User: This site on Prp, a ribosomal processing cysteine protease from Acetoanaerobium, sets greasy side chains beside acidic ones and exposed backbone. How can a nanobody cover the first while satisfying the rest?

Target: MVKIVLKFKKNDINGVEISGHANSSEYGQDIVCASISGITQTILLGLIDILDGNIEYKIESGYLYFKLPDDLEPSMLEKVQVLTNTLRLGLDNIKENYSDYIYIRKEEV

Starting nanobody: QVQLVESGGALVQPGGSLRLSCAASGFISDKSLMRWYRQAPGKEREWVAGIIVPFDYTSYEDSVEGRFTISRDDARNTVYLQMNSLKPEDTAVYYCTKRDGRVQGEPSPKYWGQGTQVTVSS

This is the structural model for those sequences.
Amino acid sequence: MVKIVLKFKKNDINGVEISGHANSSEYGQDIVCASISGITQTILLGLIDILDGNIEYKIESGYLYFKLPDDLEPSMLEKVQVLTNTLRLGLDNIKENYSDYIYIRKEEV
Amino acid sequence: QVQLVESGGALVQPGGSLRLSCAASGFISDKSLMRWYRQAPGKEREWVAGIIVPFDYTSYEDSVEGRFTISRDDARNTVYLQMNSLKPEDTAVYYCTKRDGRVQGEPSPKYWGQGTQVTVSS
Repeated sequence: MVKIVLKFKKNDINGVEISGHANSSEYGQDIVCASISGITQTILLGLIDILDGNIEYKIESGYLYFKLPDDLEPSMLEKVQVLTNTLRLGLDNIKENYSDYIYIRKEEV
Repeated sequence: QVQLVESGGALVQPGGSLRLSCAASGFISDKSLMRWYRQAPGKEREWVAGIIVPFDYTSYEDSVEGRFTISRDDARNTVYLQMNSLKPEDTAVYYCTKRDGRVQGEPSPKYWGQGTQVTVSS
């Protein structure tokens, strides 16, 4: 079971926390872990790049976390939201196809 | 405080190679964006290459891709820029930068080295 926590500030993603790896011996679980890891790491790399490293993040085996700065300039916030909305769409699409392996919780901050 | 010191700049003929070093001292973070920039006389400073720690993912400006390679040595807290097939257009002062990931939401400073001169004479 992969657990995903999407943290919102108003209607915008403010942070993401992903934990729990599926054991690779089960059906679909390898694909689920690879898909979530691939899309989430790609988005995080993009965020690190456009924010010039000025972002809080952590990555280790079976765990990924990031938190957006609270006071982004409007033009930067727009760029960041394109990336975080793409992440949300990708995670929702994976869940739709592999719902038994994924739990998504949404939290207000 | 982090201090960055670049070295390895030299005069070299076109087609030659150089390896630049950027040694970091002071506080060392396991989450950093490190980049090389360059500035030619009369031109704006431009991005050249970057590496994101701990991912070790590398990226390059189009004109240097395939010729330059950024790498990292954790034991020495040093980032390298291997420059091959050098062209007169690569003549510039090369700077390294480092910005650590935010801690507890606090903004993090961007550190710059003093630069090292690379000259490619035709």

Advisor: The structures are modeled, so every effect on binding is a prediction too. Numbering is sequential along each chain. The template is the best design so far, and mutations are always in the binder.

User: Binder Arg35 forms salt bridges with target Asp49 and Asp52, and binder Tyr57 touches target Leu45. With histidine in place of Arg35 and methionine in place of Tyr57, do we lose affinity?

Advisor: Yes, predicted affinity falls sharply, and no reliable pose emerges. Short, mostly neutral histidine probably cannot bridge the aspartates, though either mutation could be responsible.

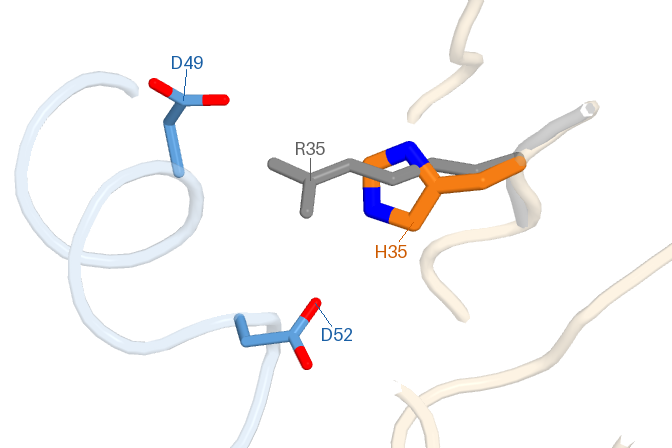
Histidine (orange) in place of Arg35 (gray), overlaid on the template's pose by target Asp49 and Asp52 (blue). Each close-up shows one of several predicted models, with close polar atoms joined by dashes; only those that persist from model to model count as bonds in the text.

User: Binder Arg102 hydrogen-bonds to target Asn54 and Ile55, while Lys110 pairs with target Asp52. With leucine in place of Arg102 and isoleucine in place of Lys110, does the binder become less sticky?

Advisor: Yes, far less sticky in the prediction, with no dependable placement. Hydrocarbon side chains presumably suit this polar loop poorly.

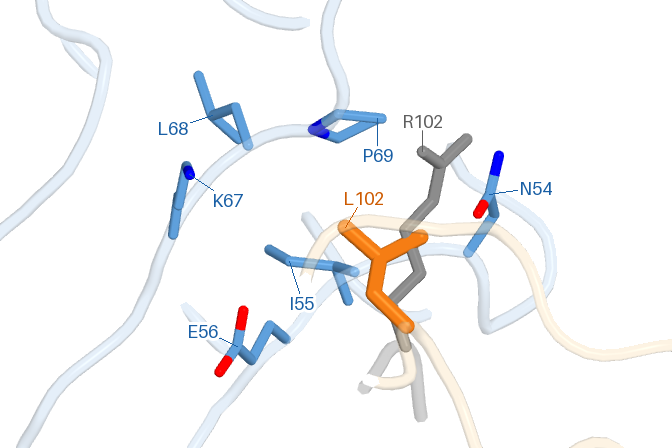
Leucine in place of Arg102, near target Asn54, Ile55, Glu56 and Pro69.

User: Binder Val103 grazes target Glu56. Is arginine in place of Val103, with histidine in place of Lys110, likely to make the binder stickier?

Advisor: No, it is expected to be much less sticky. The pose is uncertain, but losing lysine's salt bridge to target Asp52 may contribute.

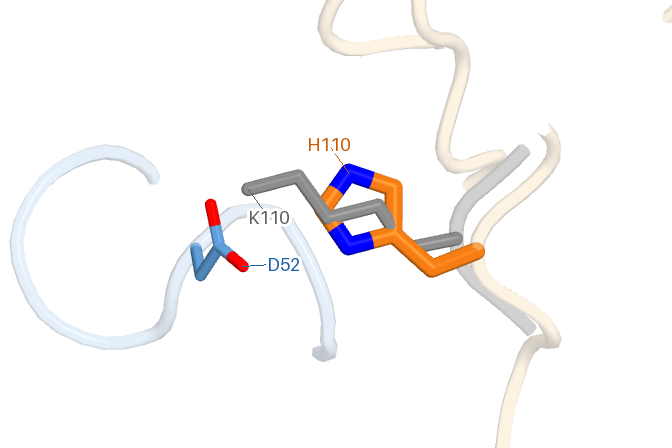
Histidine in place of Lys110, near target Asp52.

User: Binder Ile52 rests against target Leu45 and Ile48, and Val53 bonds through its backbone to target Tyr57. Does a variant with asparagine in place of Ile52 and tyrosine in place of Val53 hold on more tightly?

Advisor: Seemingly not; its modeled grip loosens greatly, leaving no trustworthy pose. Polar asparagine may suit the greasy helix poorly, or tyrosine may crowd its neighbors.

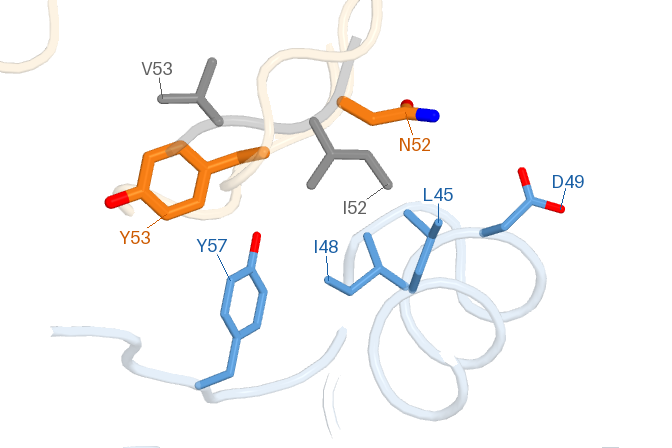
Asparagine in place of Ile52 and tyrosine in place of Val53, near target Leu45, Ile48 and Tyr57.

User: The backbone of binder Ser32 hydrogen-bonds to target Tyr57. With methionine in place of Ser32, does the variant outperform the template?

Advisor: No, it is predicted to underperform badly, and its position on the target is unresolved. There may be too little room here for a long side chain.

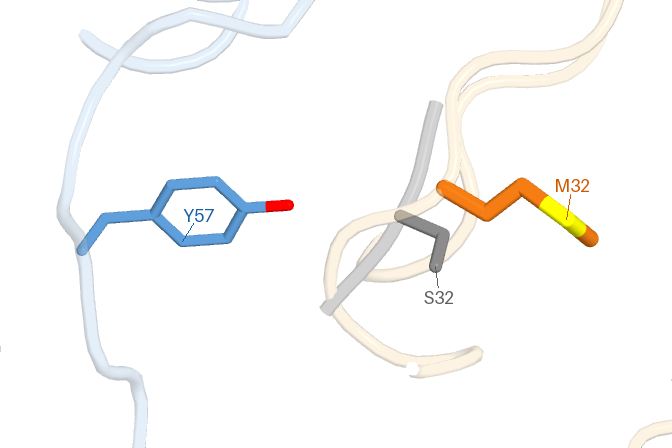
Methionine in place of Ser32, near target Tyr57.

User: Binder Gly101 only brushes target Gly53, Ile55 and Tyr57. What consequence does alanine in place of Gly101 have?

Advisor: Predicted binding becomes much stronger, and this variant is now the template. Alanine settles against target Tyr57. In this setting its methyl group plausibly fills a small gap or steadies the CDR3 loop.

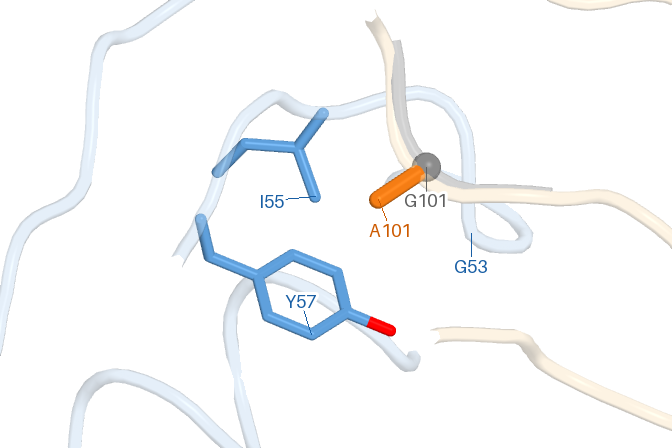
Alanine in place of Gly101, near target Gly53, Ile55 and Tyr57.

User: Binder Arg99 engages both the charge and the backbone of target Asp52, and Val103 skims target Glu56. If we put asparagine in place of Arg99 and alanine in place of Val103, do we lose affinity?

Advisor: Yes, computed affinity falls steeply, with no convincing pose. Asparagine lacks arginine's reach and charge, a likely cause that this trial does not isolate.

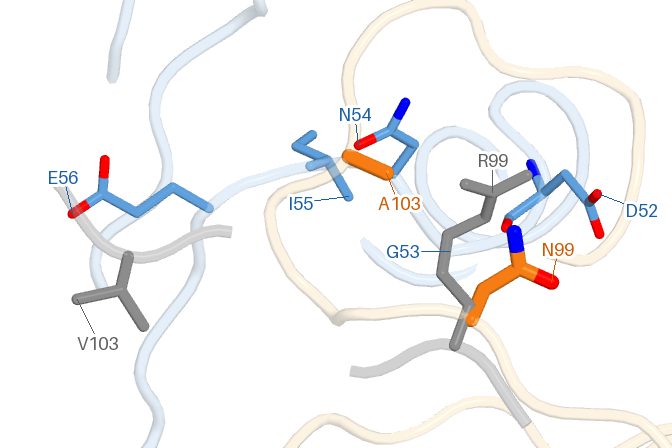
Asparagine in place of Arg99 and alanine in place of Val103, overlaid on the template's pose by target Asp52 and Glu56.

User: Binder Arg102 now also pairs with target Asp71, and the Gln104 backbone bonds to target Glu56. With histidine in place of Arg102 and lysine in place of Gln104, is the binder less sticky?

Advisor: Yes, much less sticky by prediction. The new contacts are uncertain, but histidine is probably too short to reproduce arginine's network.

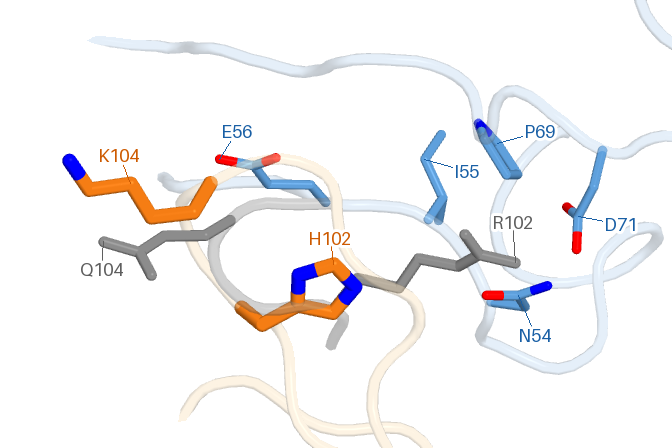
Histidine in place of Arg102 and lysine in place of Gln104, near target Asn54, Glu56 and Asp71.

User: Binder Ser32 and Gly105 make backbone hydrogen bonds to target Tyr57 and Glu56, respectively. Is alanine in place of Ser32, with arginine in place of Gly105, likely to be stickier?

Advisor: No, it is expected to be far less sticky. Ala32 keeps its bond and Arg105 pairs with target Asp70, but binder positions 104 and 105 lose their bonds to target Glu56, and Arg102 loses one to target Asn54. Replacing the flexible glycine may distort the loop.

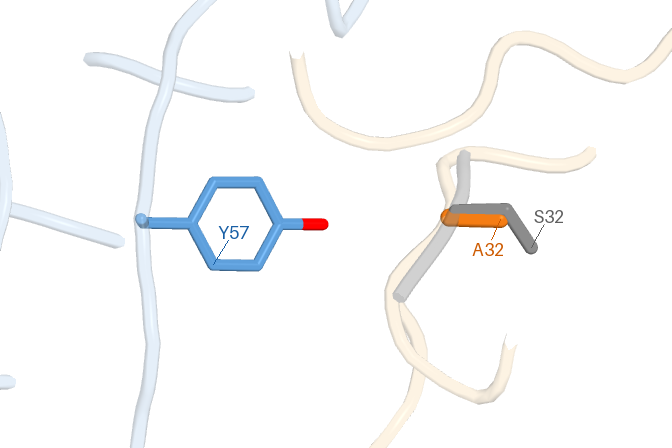
Alanine in place of Ser32, near target Tyr57.

User: Binder Ala101 touches target Tyr57, and Gln104 bonds to target Glu56. Do glutamate in place of Ala101 and alanine in place of Gln104 tighten the hold?

Advisor: Seemingly not; the modeled grip loosens greatly. Glu101 still touches target Tyr57 and bonds to its backbone, but binder positions 104 and 105 give up their bonds to target Glu56. Negative charge may be unwelcome on this acidic surface.

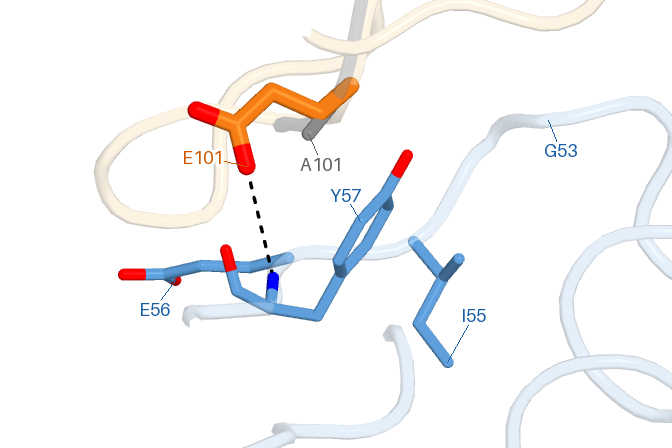
Glutamate in place of Ala101, near target Glu56 and Tyr57.

User: Binder Ala101 meets target Tyr57, while Arg102 reaches target Asn54, Pro69 and Asp71. With glycine in place of Ala101 and serine in place of Arg102, does the variant outperform the template?

Advisor: No, it underperforms by a wide predicted margin. Gly101 hardly reaches the target, and Ser102 retains only its contacts with target Ile55. Both losses may matter.

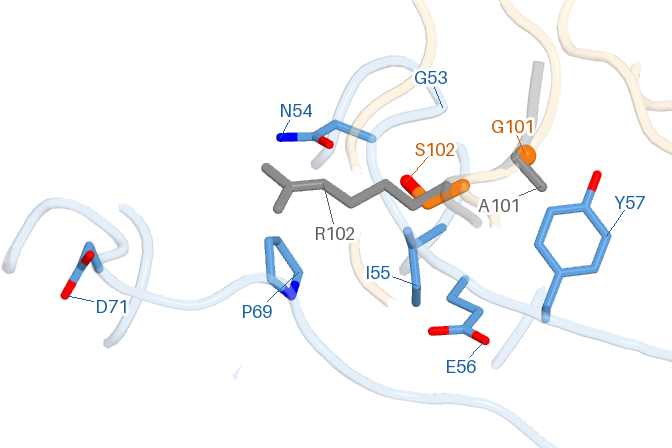
Glycine in place of Ala101 and serine in place of Arg102, near target Ile55, Tyr57 and Asp71.

User: Binder Ser32 bonds to target Tyr57, and Leu33 lies against target Asp52 and Gly53. What follows from threonine in place of Ser32 and valine in place of Leu33?

Advisor: Computed binding becomes stronger, and both mutations enter the template. Thr32 only grazes target Tyr57, and Val33 keeps target Gly53. Nearby, binder Lys31 gains a backbone bond to target Tyr57, while binder Arg35 and Ile52 nestle against target Asp52 and Asp49, respectively. The compact, branched pair may help its neighbors seat better.

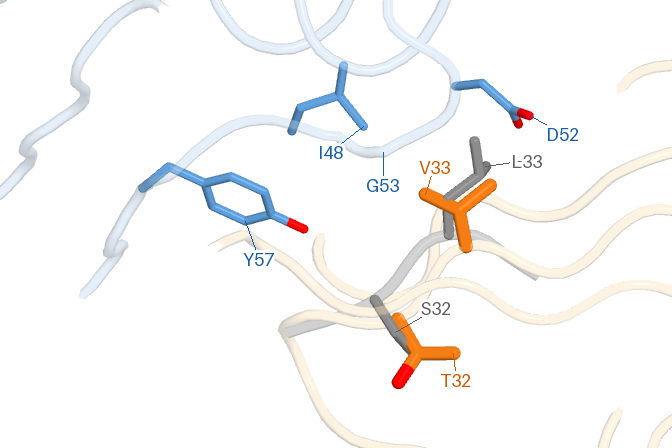
Threonine in place of Ser32 and valine in place of Leu33, near target Asp52, Gly53 and Tyr57.

User: Binder Arg102 and Ser108 both hydrogen-bond to target Asn54. If we put serine in place of Arg102 and arginine in place of Ser108, do we lose affinity?

Advisor: Yes, predicted affinity drops heavily. Ser102 bonds to target Asn54 and Ile55 but misses target Pro69 and Asp71, and Arg108 scarcely meets target Asn54. An arginine here apparently cannot stand in for the one removed.

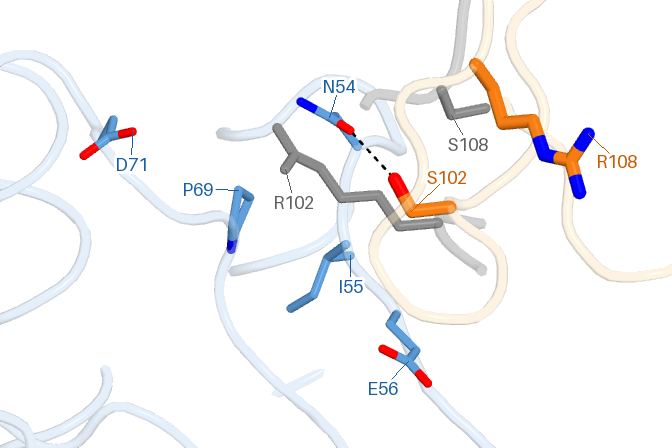
Serine in place of Arg102 and arginine in place of Ser108, near target Asn54, Pro69 and Asp71.

User: Binder Arg102 also lies along target Ile55, Glu56 and Pro69. With only phenylalanine in place of Arg102, does the binder become less sticky?

Advisor: Yes, far less sticky as modeled, and without a credible pose. Bulk alone seems insufficient, which suggests that arginine's charge, hydrogen bonding and flexible reach matter.

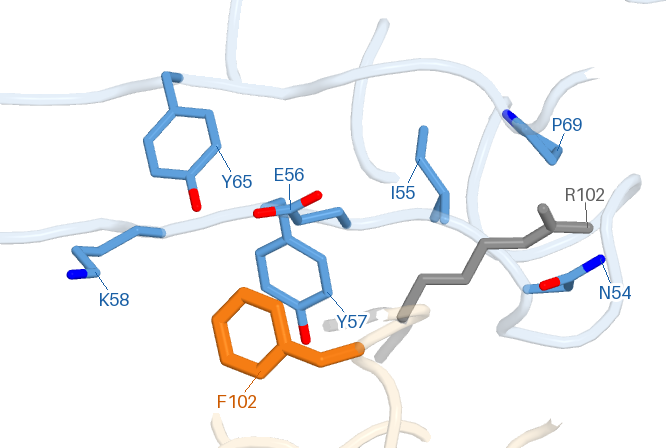
Phenylalanine in place of Arg102, near target Asn54, Ile55, Glu56 and Pro69.

User: Binder Pro54 now touches target Tyr57, and the Gln104 backbone bonds to target Glu56. Are isoleucine in place of Pro54 and glycine in place of Gln104 likely to make the binder stickier?

Advisor: Yes, it is predicted to be stickier, and both join the template. Ile54 spans target Tyr57 and Ile59, Gly104 keeps the backbone bond, and binder Lys31 adds a bond to the backbone of target Tyr57. Broader hydrophobic contact may explain the gain, though glycine could share the credit.

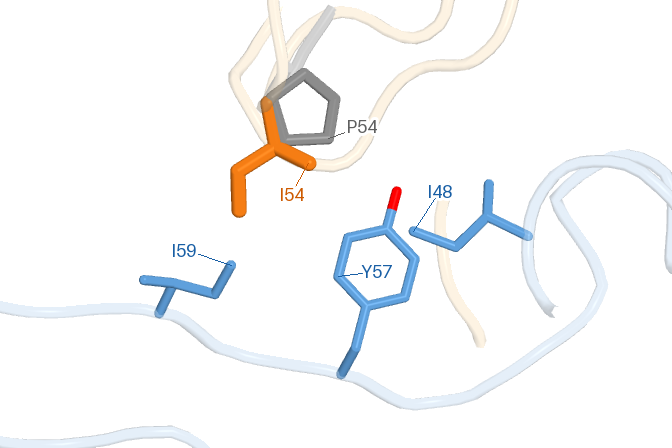
Isoleucine in place of Pro54, near target Ile48, Tyr57 and Ile59.

User: Binder Lys31 and Ala101 both contact target Tyr57. With asparagine in place of Lys31 and glycine in place of Ala101, does the variant hold on more tightly?

Advisor: Seemingly not; its computed grip stays similar, so the template stands. Asn31 keeps lysine's packing and backbone bond but not its side-chain bond, and Gly101 makes only faint contact. The contacts do not explain why losing alanine is tolerated here.

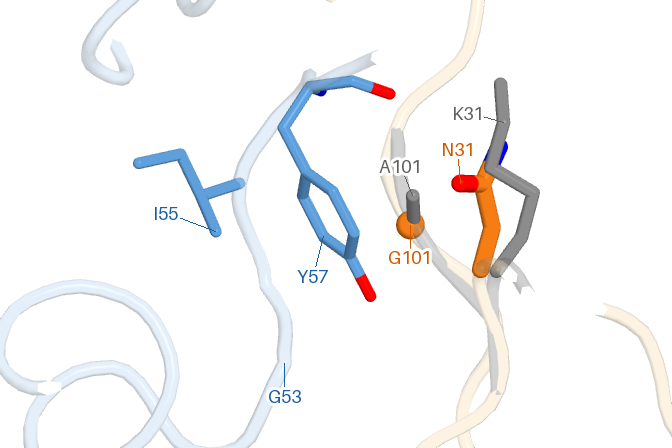
Asparagine in place of Lys31 and glycine in place of Ala101, near target Gly53, Ile55 and Tyr57.

User: Binder Phe55 covers target Gln41, Leu44, Leu45, Ile48 and Ile59. Does the variant with methionine in place of Phe55 outperform the template?

Advisor: No, they are predicted to perform alike, and phenylalanine stays. Met55 still covers target Gln41, Leu44 and Leu45, so another sizable hydrophobic side chain apparently suffices.

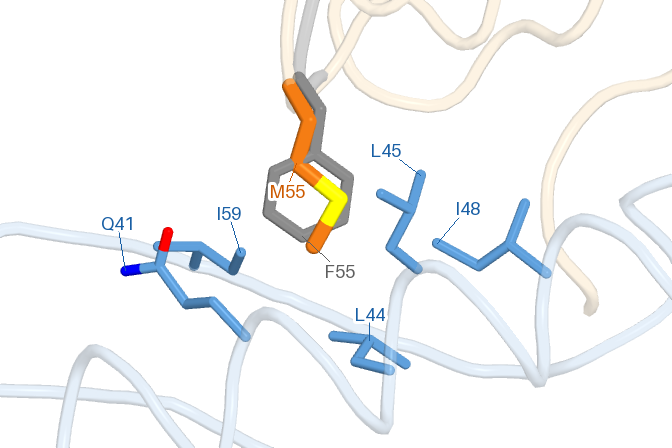
Methionine in place of Phe55, near target Gln41, Leu44 and Leu45.

User: Binder Glu106 has no lasting contact with the target. What does lysine in place of Glu106 do to binding?

Advisor: Essentially nothing in the prediction, so the template is kept. Lysine finds no steady partner either, which probably explains why reversing the charge matters so little.

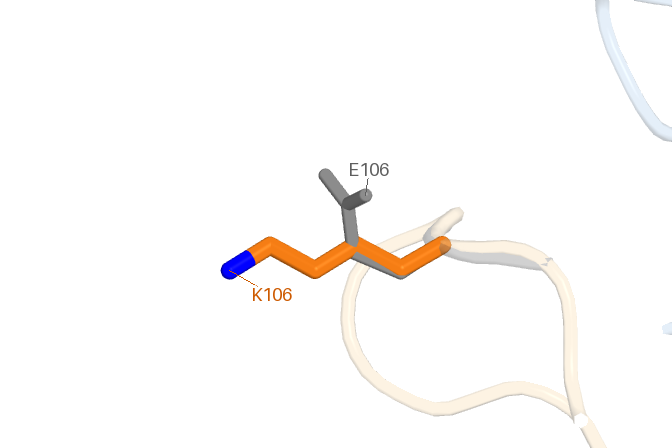
Lysine in place of Glu106, with no target residue close enough to draw.

User: Which design comes out best?

Advisor: The one carrying Thr32, Val33, Ile54, Ala101 and Gly104, which has a confidently modeled interface and far better predicted binding than the start.

Final nanobody: QVQLVESGGALVQPGGSLRLSCAASGFISDKTVMRWYRQAPGKEREWVAGIIVIFDYTSYEDSVEGRFTISRDDARNTVYLQMNSLKPEDTAVYYCTKRDARVGGEPSPKYWGQGTQVTVSS

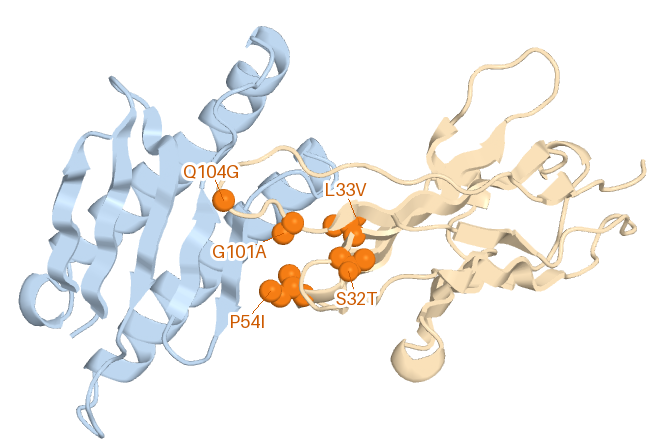
The final complex, with the target pale blue, the binder pale orange and side chains that differ from the start as orange spheres.

User: What does this target want from a binder?

Advisor: The predictions favor long, positively charged side chains facing its aspartates: binder Arg35, Arg99 and Lys110 around target Asp49 and Asp52, and Arg102 stretching from target Asn54 to Asp71. The case is clearest for Arg102, since the others change only in paired mutations.

They also favor hydrophobic residues at binder positions 52, 54 and 55, over the target's helix and its Tyr57 and Ile59, with phenylalanine or methionine serving at 55. Compact residues suit binder positions 32, 33 and 101, although alanine's advantage at 101 seems to depend on context. Glycines at binder positions 104 and 105 suffice to offer backbone bonds to target Glu56.

The predictions argue against shortening or neutralizing the basic side chains and against a long side chain at binder position 32. They also disfavor new CDR3 charges that come at the cost of the loop's backbone hydrogen bonds.